# Substitutions in a minibinder against a Rhodospirillales helix-turn-helix protein

The target was a helix-turn-helix domain-containing protein from Rhodospirillales.

Target sequence: MGFLMSMDESPSHAAANLAKSGRIVGFQINSARQERNLTRRDLGDLLGVSPEQVERYETGEEAVPAGKLYRISELFGLPVTDFFRQPD

Starting binder sequence: GPSPKSDKEILNHIFNELKALPKGEFLSRSILFAEKLDLVADTFSPEDRALAEKQKATLKKLRAAA

Folding the sequences together gives this model.
Amino acid sequence: MGFLMSMDESPSHAAANLAKSGRIVGFQINSARQERNLTRRDLGDLLGVSPEQVERYETGEEAVPAGKLYRISELFGLPVTDFFRQPD
Amino acid sequence: GPSPKSDKEILNHIFNELKALPKGEFLSRSILFAEKLDLVADTFSPEDRALAEKQKATLKKLRAAA
């Protein structure tokens, strides 16, 4: 709590917005991966990253680079913009 | 499979996909794309970062006009 308590007008508000975007993209990657019966290791092998890094992408702990997001869209046959769809 | 795309081509591809969306989807998804560009800005060359900034500004104008 003390980490974010002091400044309303500042980077902490922007950081919260960025974290939301990362969580939404990550949620959509996770959902599309599971729909195709792929493990995180399967997707990691296709992207050249570890399954732990796939997990960080999917939770929003690590931002997905644009190139990897585009490659995911190609692998899954989905428009890139589907990954920016808000969850139901 | 398709040939690899440069970061510039990828950014332009996504930008064009967003513009083709119905208004309600455009409004929500373009905001999230702009936020994602900020999240990954350090992965871009200076030229691609400048492109990303121009795209964000253009999307903001298009949302205001929607």

All structures were computer models, and the binding outcomes were predicted from them rather than measured.

## L32I

Binder L32, in the second helix, packed against target S21, I24 and F84. The candidate carrying L32I outperformed the starting design in silico by a wide margin and became the current lead. Isoleucine kept the same partners, while binder I14 gained contact with target F84, binder E35 reached target L18, and binder L21 lost its packing on target T81. The branched side chain may have fitted this largely hydrophobic patch better, letting its neighbors settle.

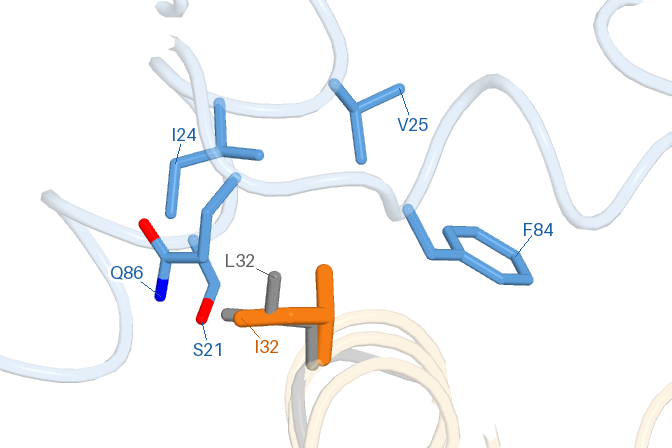
L32I is shown with target S21, I24, V25, F84 and Q86, with the old side chain gray, the new one orange and target residues blue. Each close-up shows one of several predicted models, with close polar atoms joined by dashes; the description keeps to bonds found in a majority of the models.

## K5I/F33D

Binder K5, in a loop, lay against target Y70, and F33, in the second helix, against target F84. Together, K5I and F33D were predicted to weaken binding severely. The candidate could not be placed reliably on the target. A carboxylate beside a phenyl ring was a plausible cause, although the substitutions were not separated.

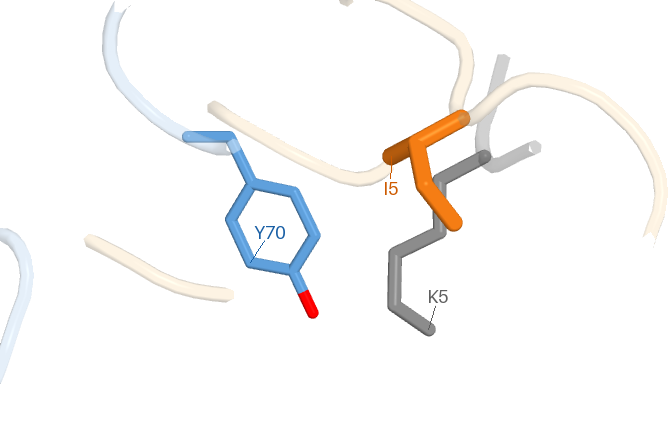
K5I is shown beside target Y70.

## L39A/F44L

Binder L39, in the second helix, touched target L18, and the loop residue F44 touched target A66. The predicted effect of L39A/F44L was positive, and this candidate became the current lead. A39 only grazed target L18 and A63, L44 had no consistent partner, and binder E35 lost contact with target L18 and its hydrogen bond to target S21. These losses did not explain the gain, and neither substitution could be credited individually.

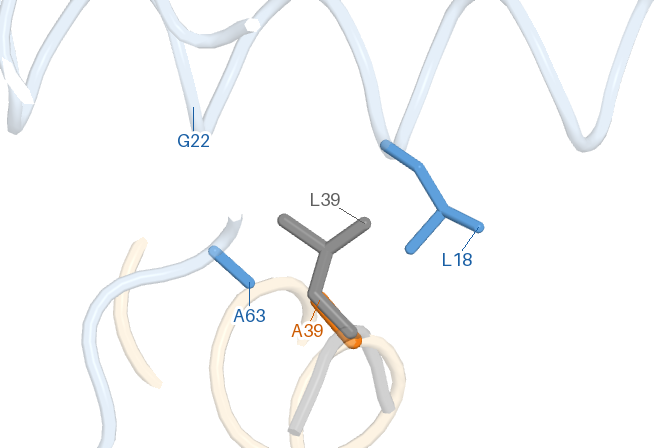
L39A is shown with target L18, G22 and A63.

## F33N

F33N placed a small polar amide where the binder's phenyl ring had met target F84. The candidate greatly underperformed the current lead in silico. No reliable binding arrangement emerged, suggesting that nonpolar packing at this position helped to seat the binder.

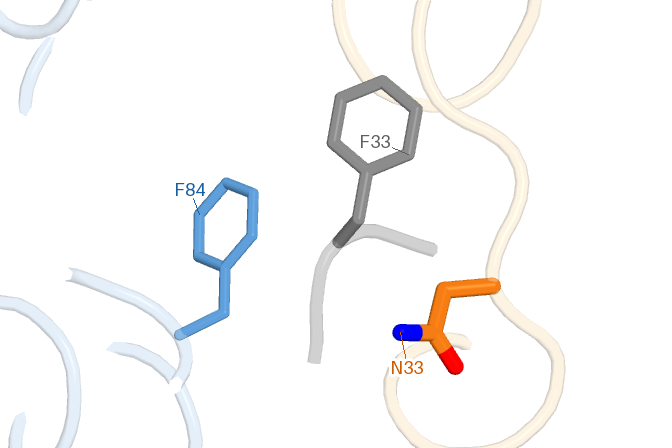
F33N, overlaid on the earlier design's pose, is shown beside target F84.

## K5V/F33Y

K5V and F33Y altered the binder residues resting on target Y70 and F84, respectively. Their combined predicted effect was strongly negative. Both new side chains kept those partners, but binder E17 lost its packing on target V80, and binder E35 on target N17. The tyrosine hydroxyl may have been poorly accommodated, though the valine could also have been responsible.

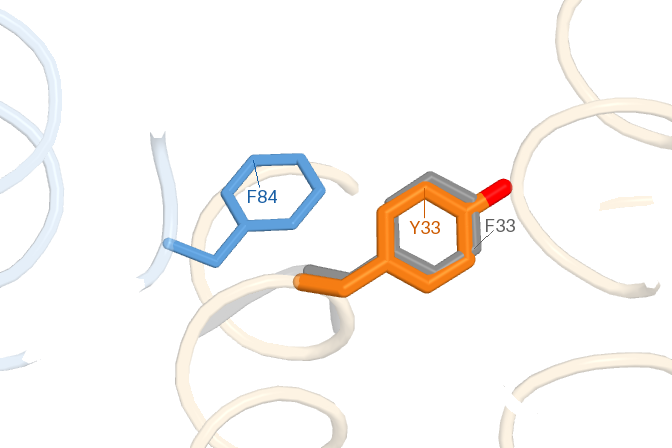
F33Y is shown beside target F84.

## H13L/L21Q

Binder H13, in the first helix, packed on target Y70, while the loop residue L21 only brushed target T81. H13L/L21Q was predicted to weaken binding substantially. L13 still met target Y70, and Q21 formed a hydrogen bond to target T81. Binder E17, however, lost its hydrogen bonds to that threonine and its packing on target V80. The glutamine may have competed for the threonine, but the loss of histidine could not be excluded as the cause.

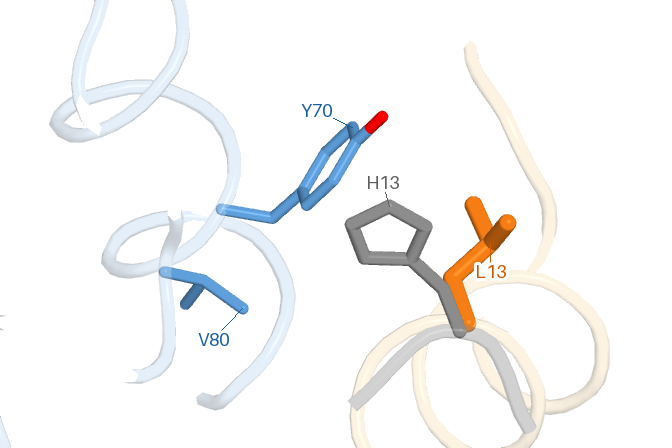
H13L is shown with target Y70 and V80.

## L18S

Binder L18, in the first helix, packed against target T81. With L18S, the candidate fell far short of the current lead in silico. Serine made no lasting target contact and the binder shifted. Binder R29 lost its hydrogen bond to the target T81 backbone, while binder I32 and E35 left target S21 and N17, respectively. The bulk of leucine probably supported the alignment of the wider interface.

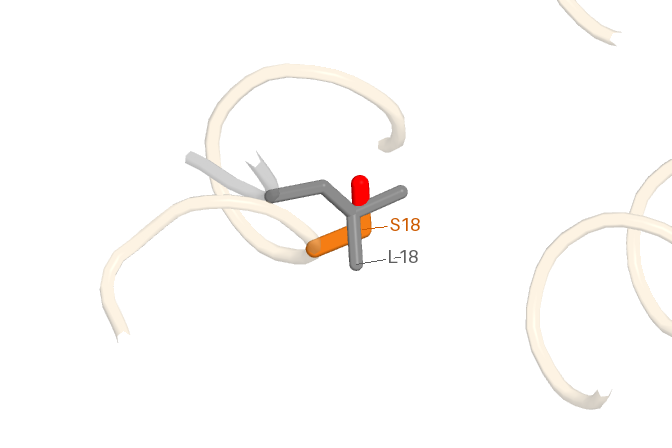
L18S is shown with the old binder overlaid on the new pose and no target residue near enough to draw.

## R29I

Binder R29, in the second helix, formed a salt bridge with target D82 and a hydrogen bond to the target T81 backbone. It also packed on target T81, F84 and the like-charged R85. R29I had a large negative predicted effect. Isoleucine preserved the packing but could form neither polar bond, and binder I14 lost contact with target F84. Those bonds apparently outweighed any repulsion between the arginines.

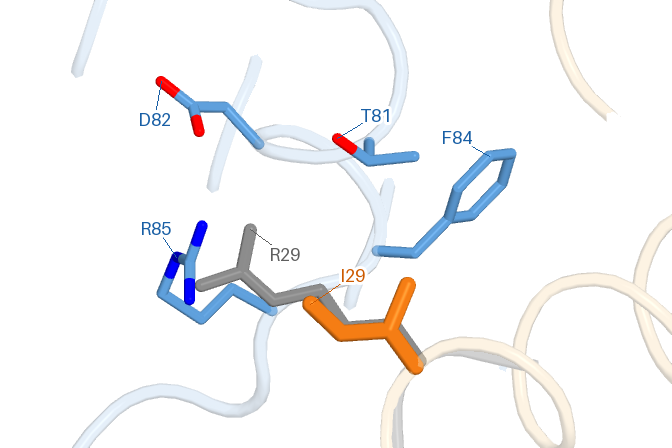
R29I is shown with target T81, D82, F84 and R85.

## I10V

Binder I10, in the first helix, sat against target A66 and Y70. I10V left predicted binding essentially unchanged, and the current lead was retained. Valine reached the same residues, so the extra carbon of isoleucine seemed dispensable.

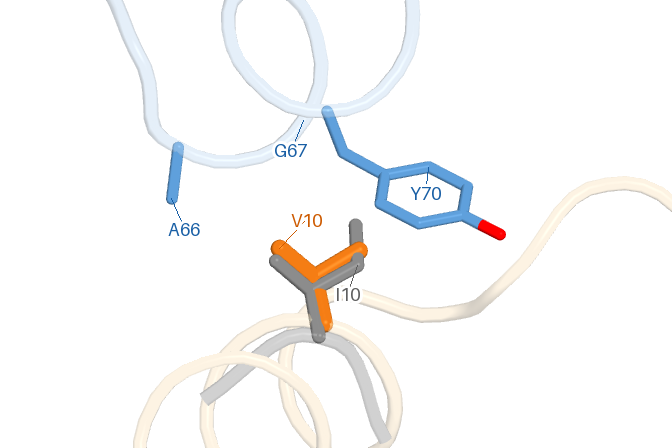
I10V is shown with target A66, G67 and Y70.

## R29A/D42E

R29A shortened the binder arginine that bonded to target T81 and D82, while D42E lengthened a second-helix residue with no regular target partner. The candidate underperformed heavily in silico. A29 touched only target F84, and E42 remained unengaged. Binder E17 also lost its packing on target P79 and V80 and its bond to the target T81 backbone. Given the R29I result, losing arginine was the likelier cause.

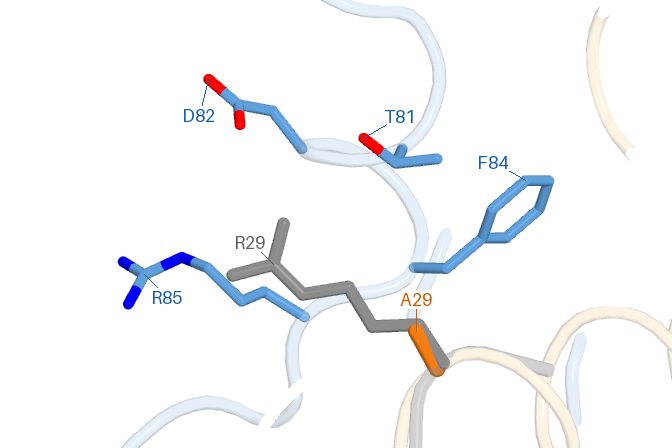
R29A is shown with target T81, D82, F84 and R85.

## E35Y

In the current lead, binder E35 lay in the second helix against target N17 and S21. A sharp weakening of binding was predicted for E35Y. Tyrosine kept only the contact with target N17, and binder E17 lost its packing on target V80. The bulky ring may have suited this polar spot poorly, although the contact changes were modest for so large an effect.

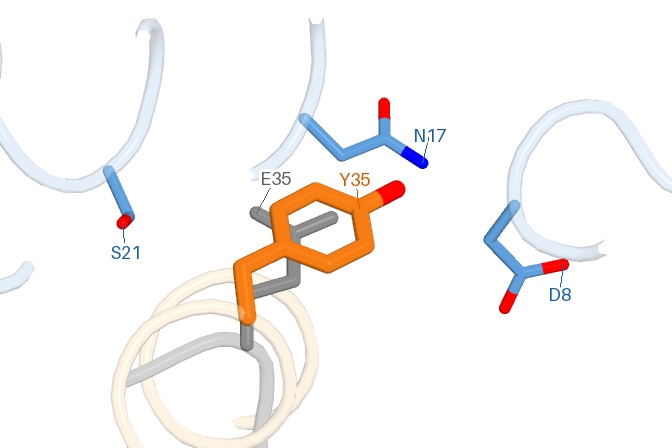
E35Y is shown with target D8, N17 and S21.

## K5E/L18Q

K5E reversed the binder's charge beside target Y70, and L18Q introduced an amide where leucine had packed on target T81. The predicted effect was severely negative, and the modeled complex had no dependable arrangement. This agreed with L18S in suggesting a need for hydrophobic bulk at binder position 18, though K5E may have contributed.

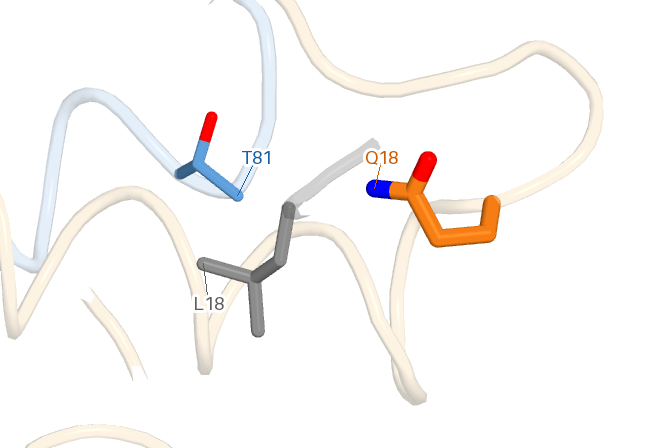
L18Q, overlaid on the earlier design's pose, is shown beside target T81.

## E17D/E35Q

Binder E17, in the first helix, packed on target P79, V80 and T81, with hydrogen bonds to the backbone of the latter two and to the threonine side chain. Binder E35 touched target N17 and S21. E17D/E35Q performed far below the current lead in silico. Q35 kept its partners, but D17 scarcely reached target V80 and T81, and binder R29 stopped packing on target T81. The shorter acid may have left its charge poorly paired, although neither substitution was tested alone.

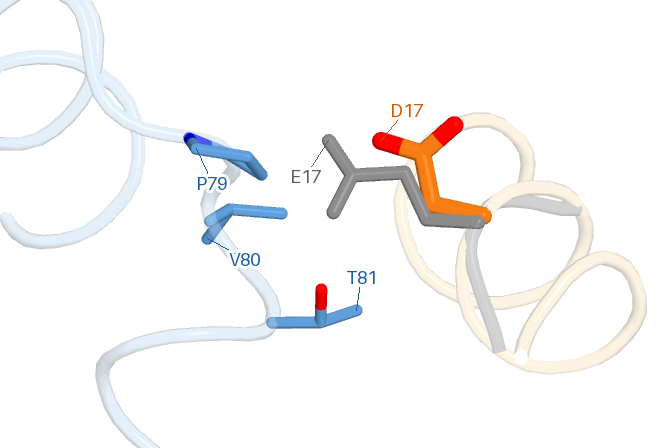
E17D is shown with target P79, V80 and T81.

## K36W

Binder K36, in the second helix, packed on target L69 and F84 and donated a hydrogen bond to the target V64 backbone. K36W was predicted to strengthen binding, and the candidate became the current lead. Tryptophan kept these interactions and added packing on target A66, while its backbone formed a hydrogen bond with target S21. The indole probably filled this hydrophobic site more fully while still supplying a donor. That apparently offset the lost packing of binder E35 on target N17 and S21, and of binder E17 on target V80.

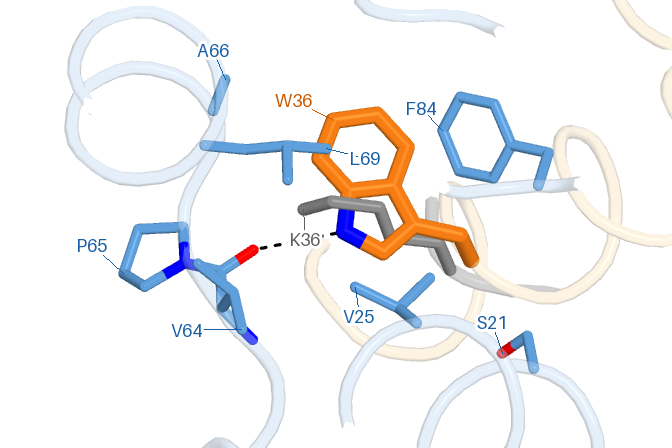
K36W is shown with target S21, V25, V64, P65, A66, L69 and F84.

## E17L

Binder E17 still packed on target P79 and T81 and made hydrogen bonds to target V80 and T81. The predicted effect of E17L was neutral, so it was not carried forward. Leucine kept only the packing on target T81, which binder R29 lost. The hydrogen bonds therefore seemed replaceable in this design, perhaps because leucine avoided the cost of stripping water from a charge.

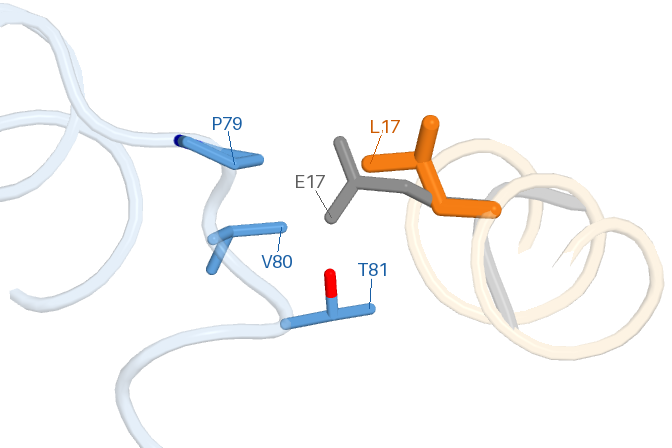
E17L is shown with target P79, V80 and T81.

## T43R

Binder T43, in the second helix, made only glancing contact with target P65. The T43R candidate performed on a par with the current lead in silico and was not adopted. Arginine formed a salt bridge with target E62, but binder E17 lost its packing on target P79 and its bonds to the backbone of target V80 and T81. The changes may have canceled, or a peripheral salt bridge may simply have added little.

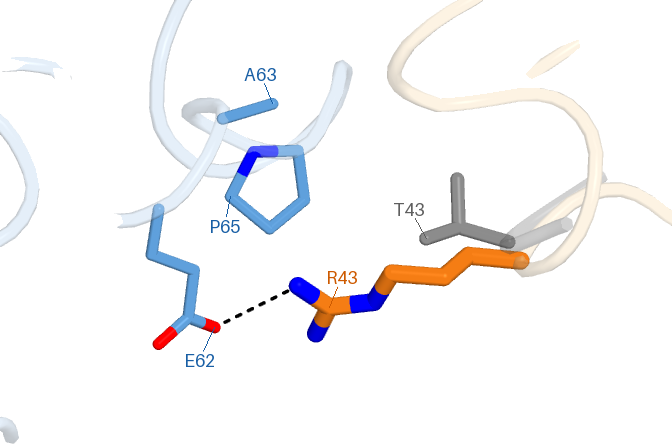
T43R is shown with target E62, A63 and P65.

## E17K/F33K

E17K and F33K placed lysines where the binder had bonded to target V80 and T81 and packed on target F84. The pair was predicted to weaken binding, leaving the current lead in place. K17 hardly touched target T81, and binder R29 lost its packing there, while binder V40 gained contact with target A63. K33 still lay on target F84, possibly because its long aliphatic stem partly stood in for the ring. Either charge could have caused the decline.

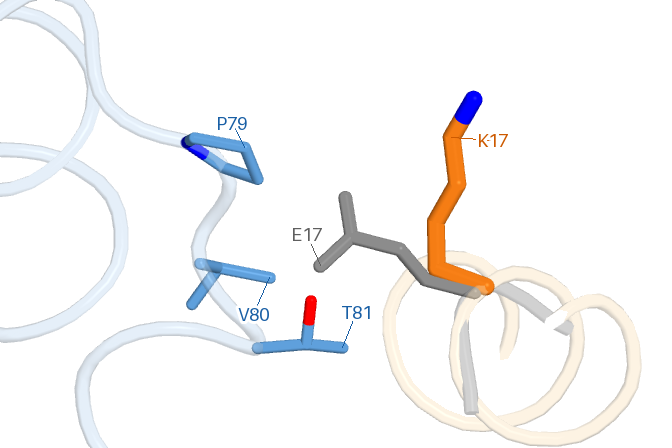
E17K is shown with target P79, V80 and T81.

## Final design and target preferences

The best design carried L32I/K36W/L39A/F44L. It far outperformed the starting binder in silico, and its interface was modeled with confidence.

Final binder sequence: GPSPKSDKEILNHIFNELKALPKGEFLSRSIIFAEWLDAVADTLSPEDRALAEKQKATLKKLRAAA

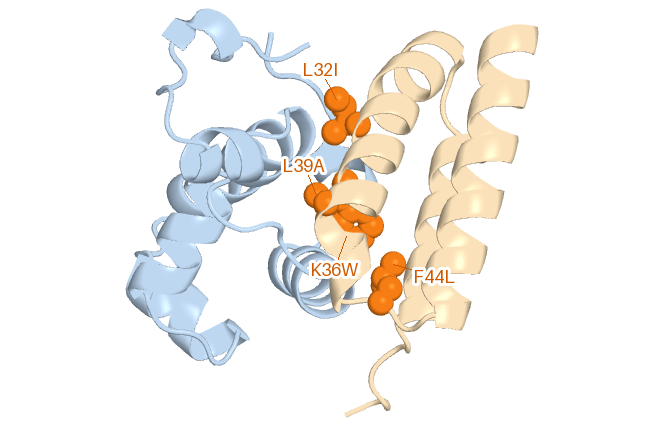
The final complex is shown with the target pale blue, the binder pale orange and the side chains that differ from the start as orange spheres.

The predictions favored a hydrophobic core around target F84, formed by binder I14, I32, F33 and W36. Isoleucine was preferred to leucine at position 32, and position 36 benefited from a large aromatic side chain able to donate a hydrogen bond to the target V64 backbone. Near target T81 and D82, the models favored leucine at binder position 18 and arginine at 29, while position 17 accepted glutamate or leucine.

Binder K5, I10 and H13 covered target Y70. Valine served equally well at position 10, whereas positions 5 and 13 were changed only in pairs, leaving their needs unresolved. Smaller residues at binder positions 39 and 44 were favored together, and a salt bridge from position 43 brought no net gain.

The predictions argued against polar replacements for binder L18 or F33, removal of R29, and tyrosine at position 35. Aspartate and lysine at position 17 also appeared unfavorable, though each was seen only alongside another substitution.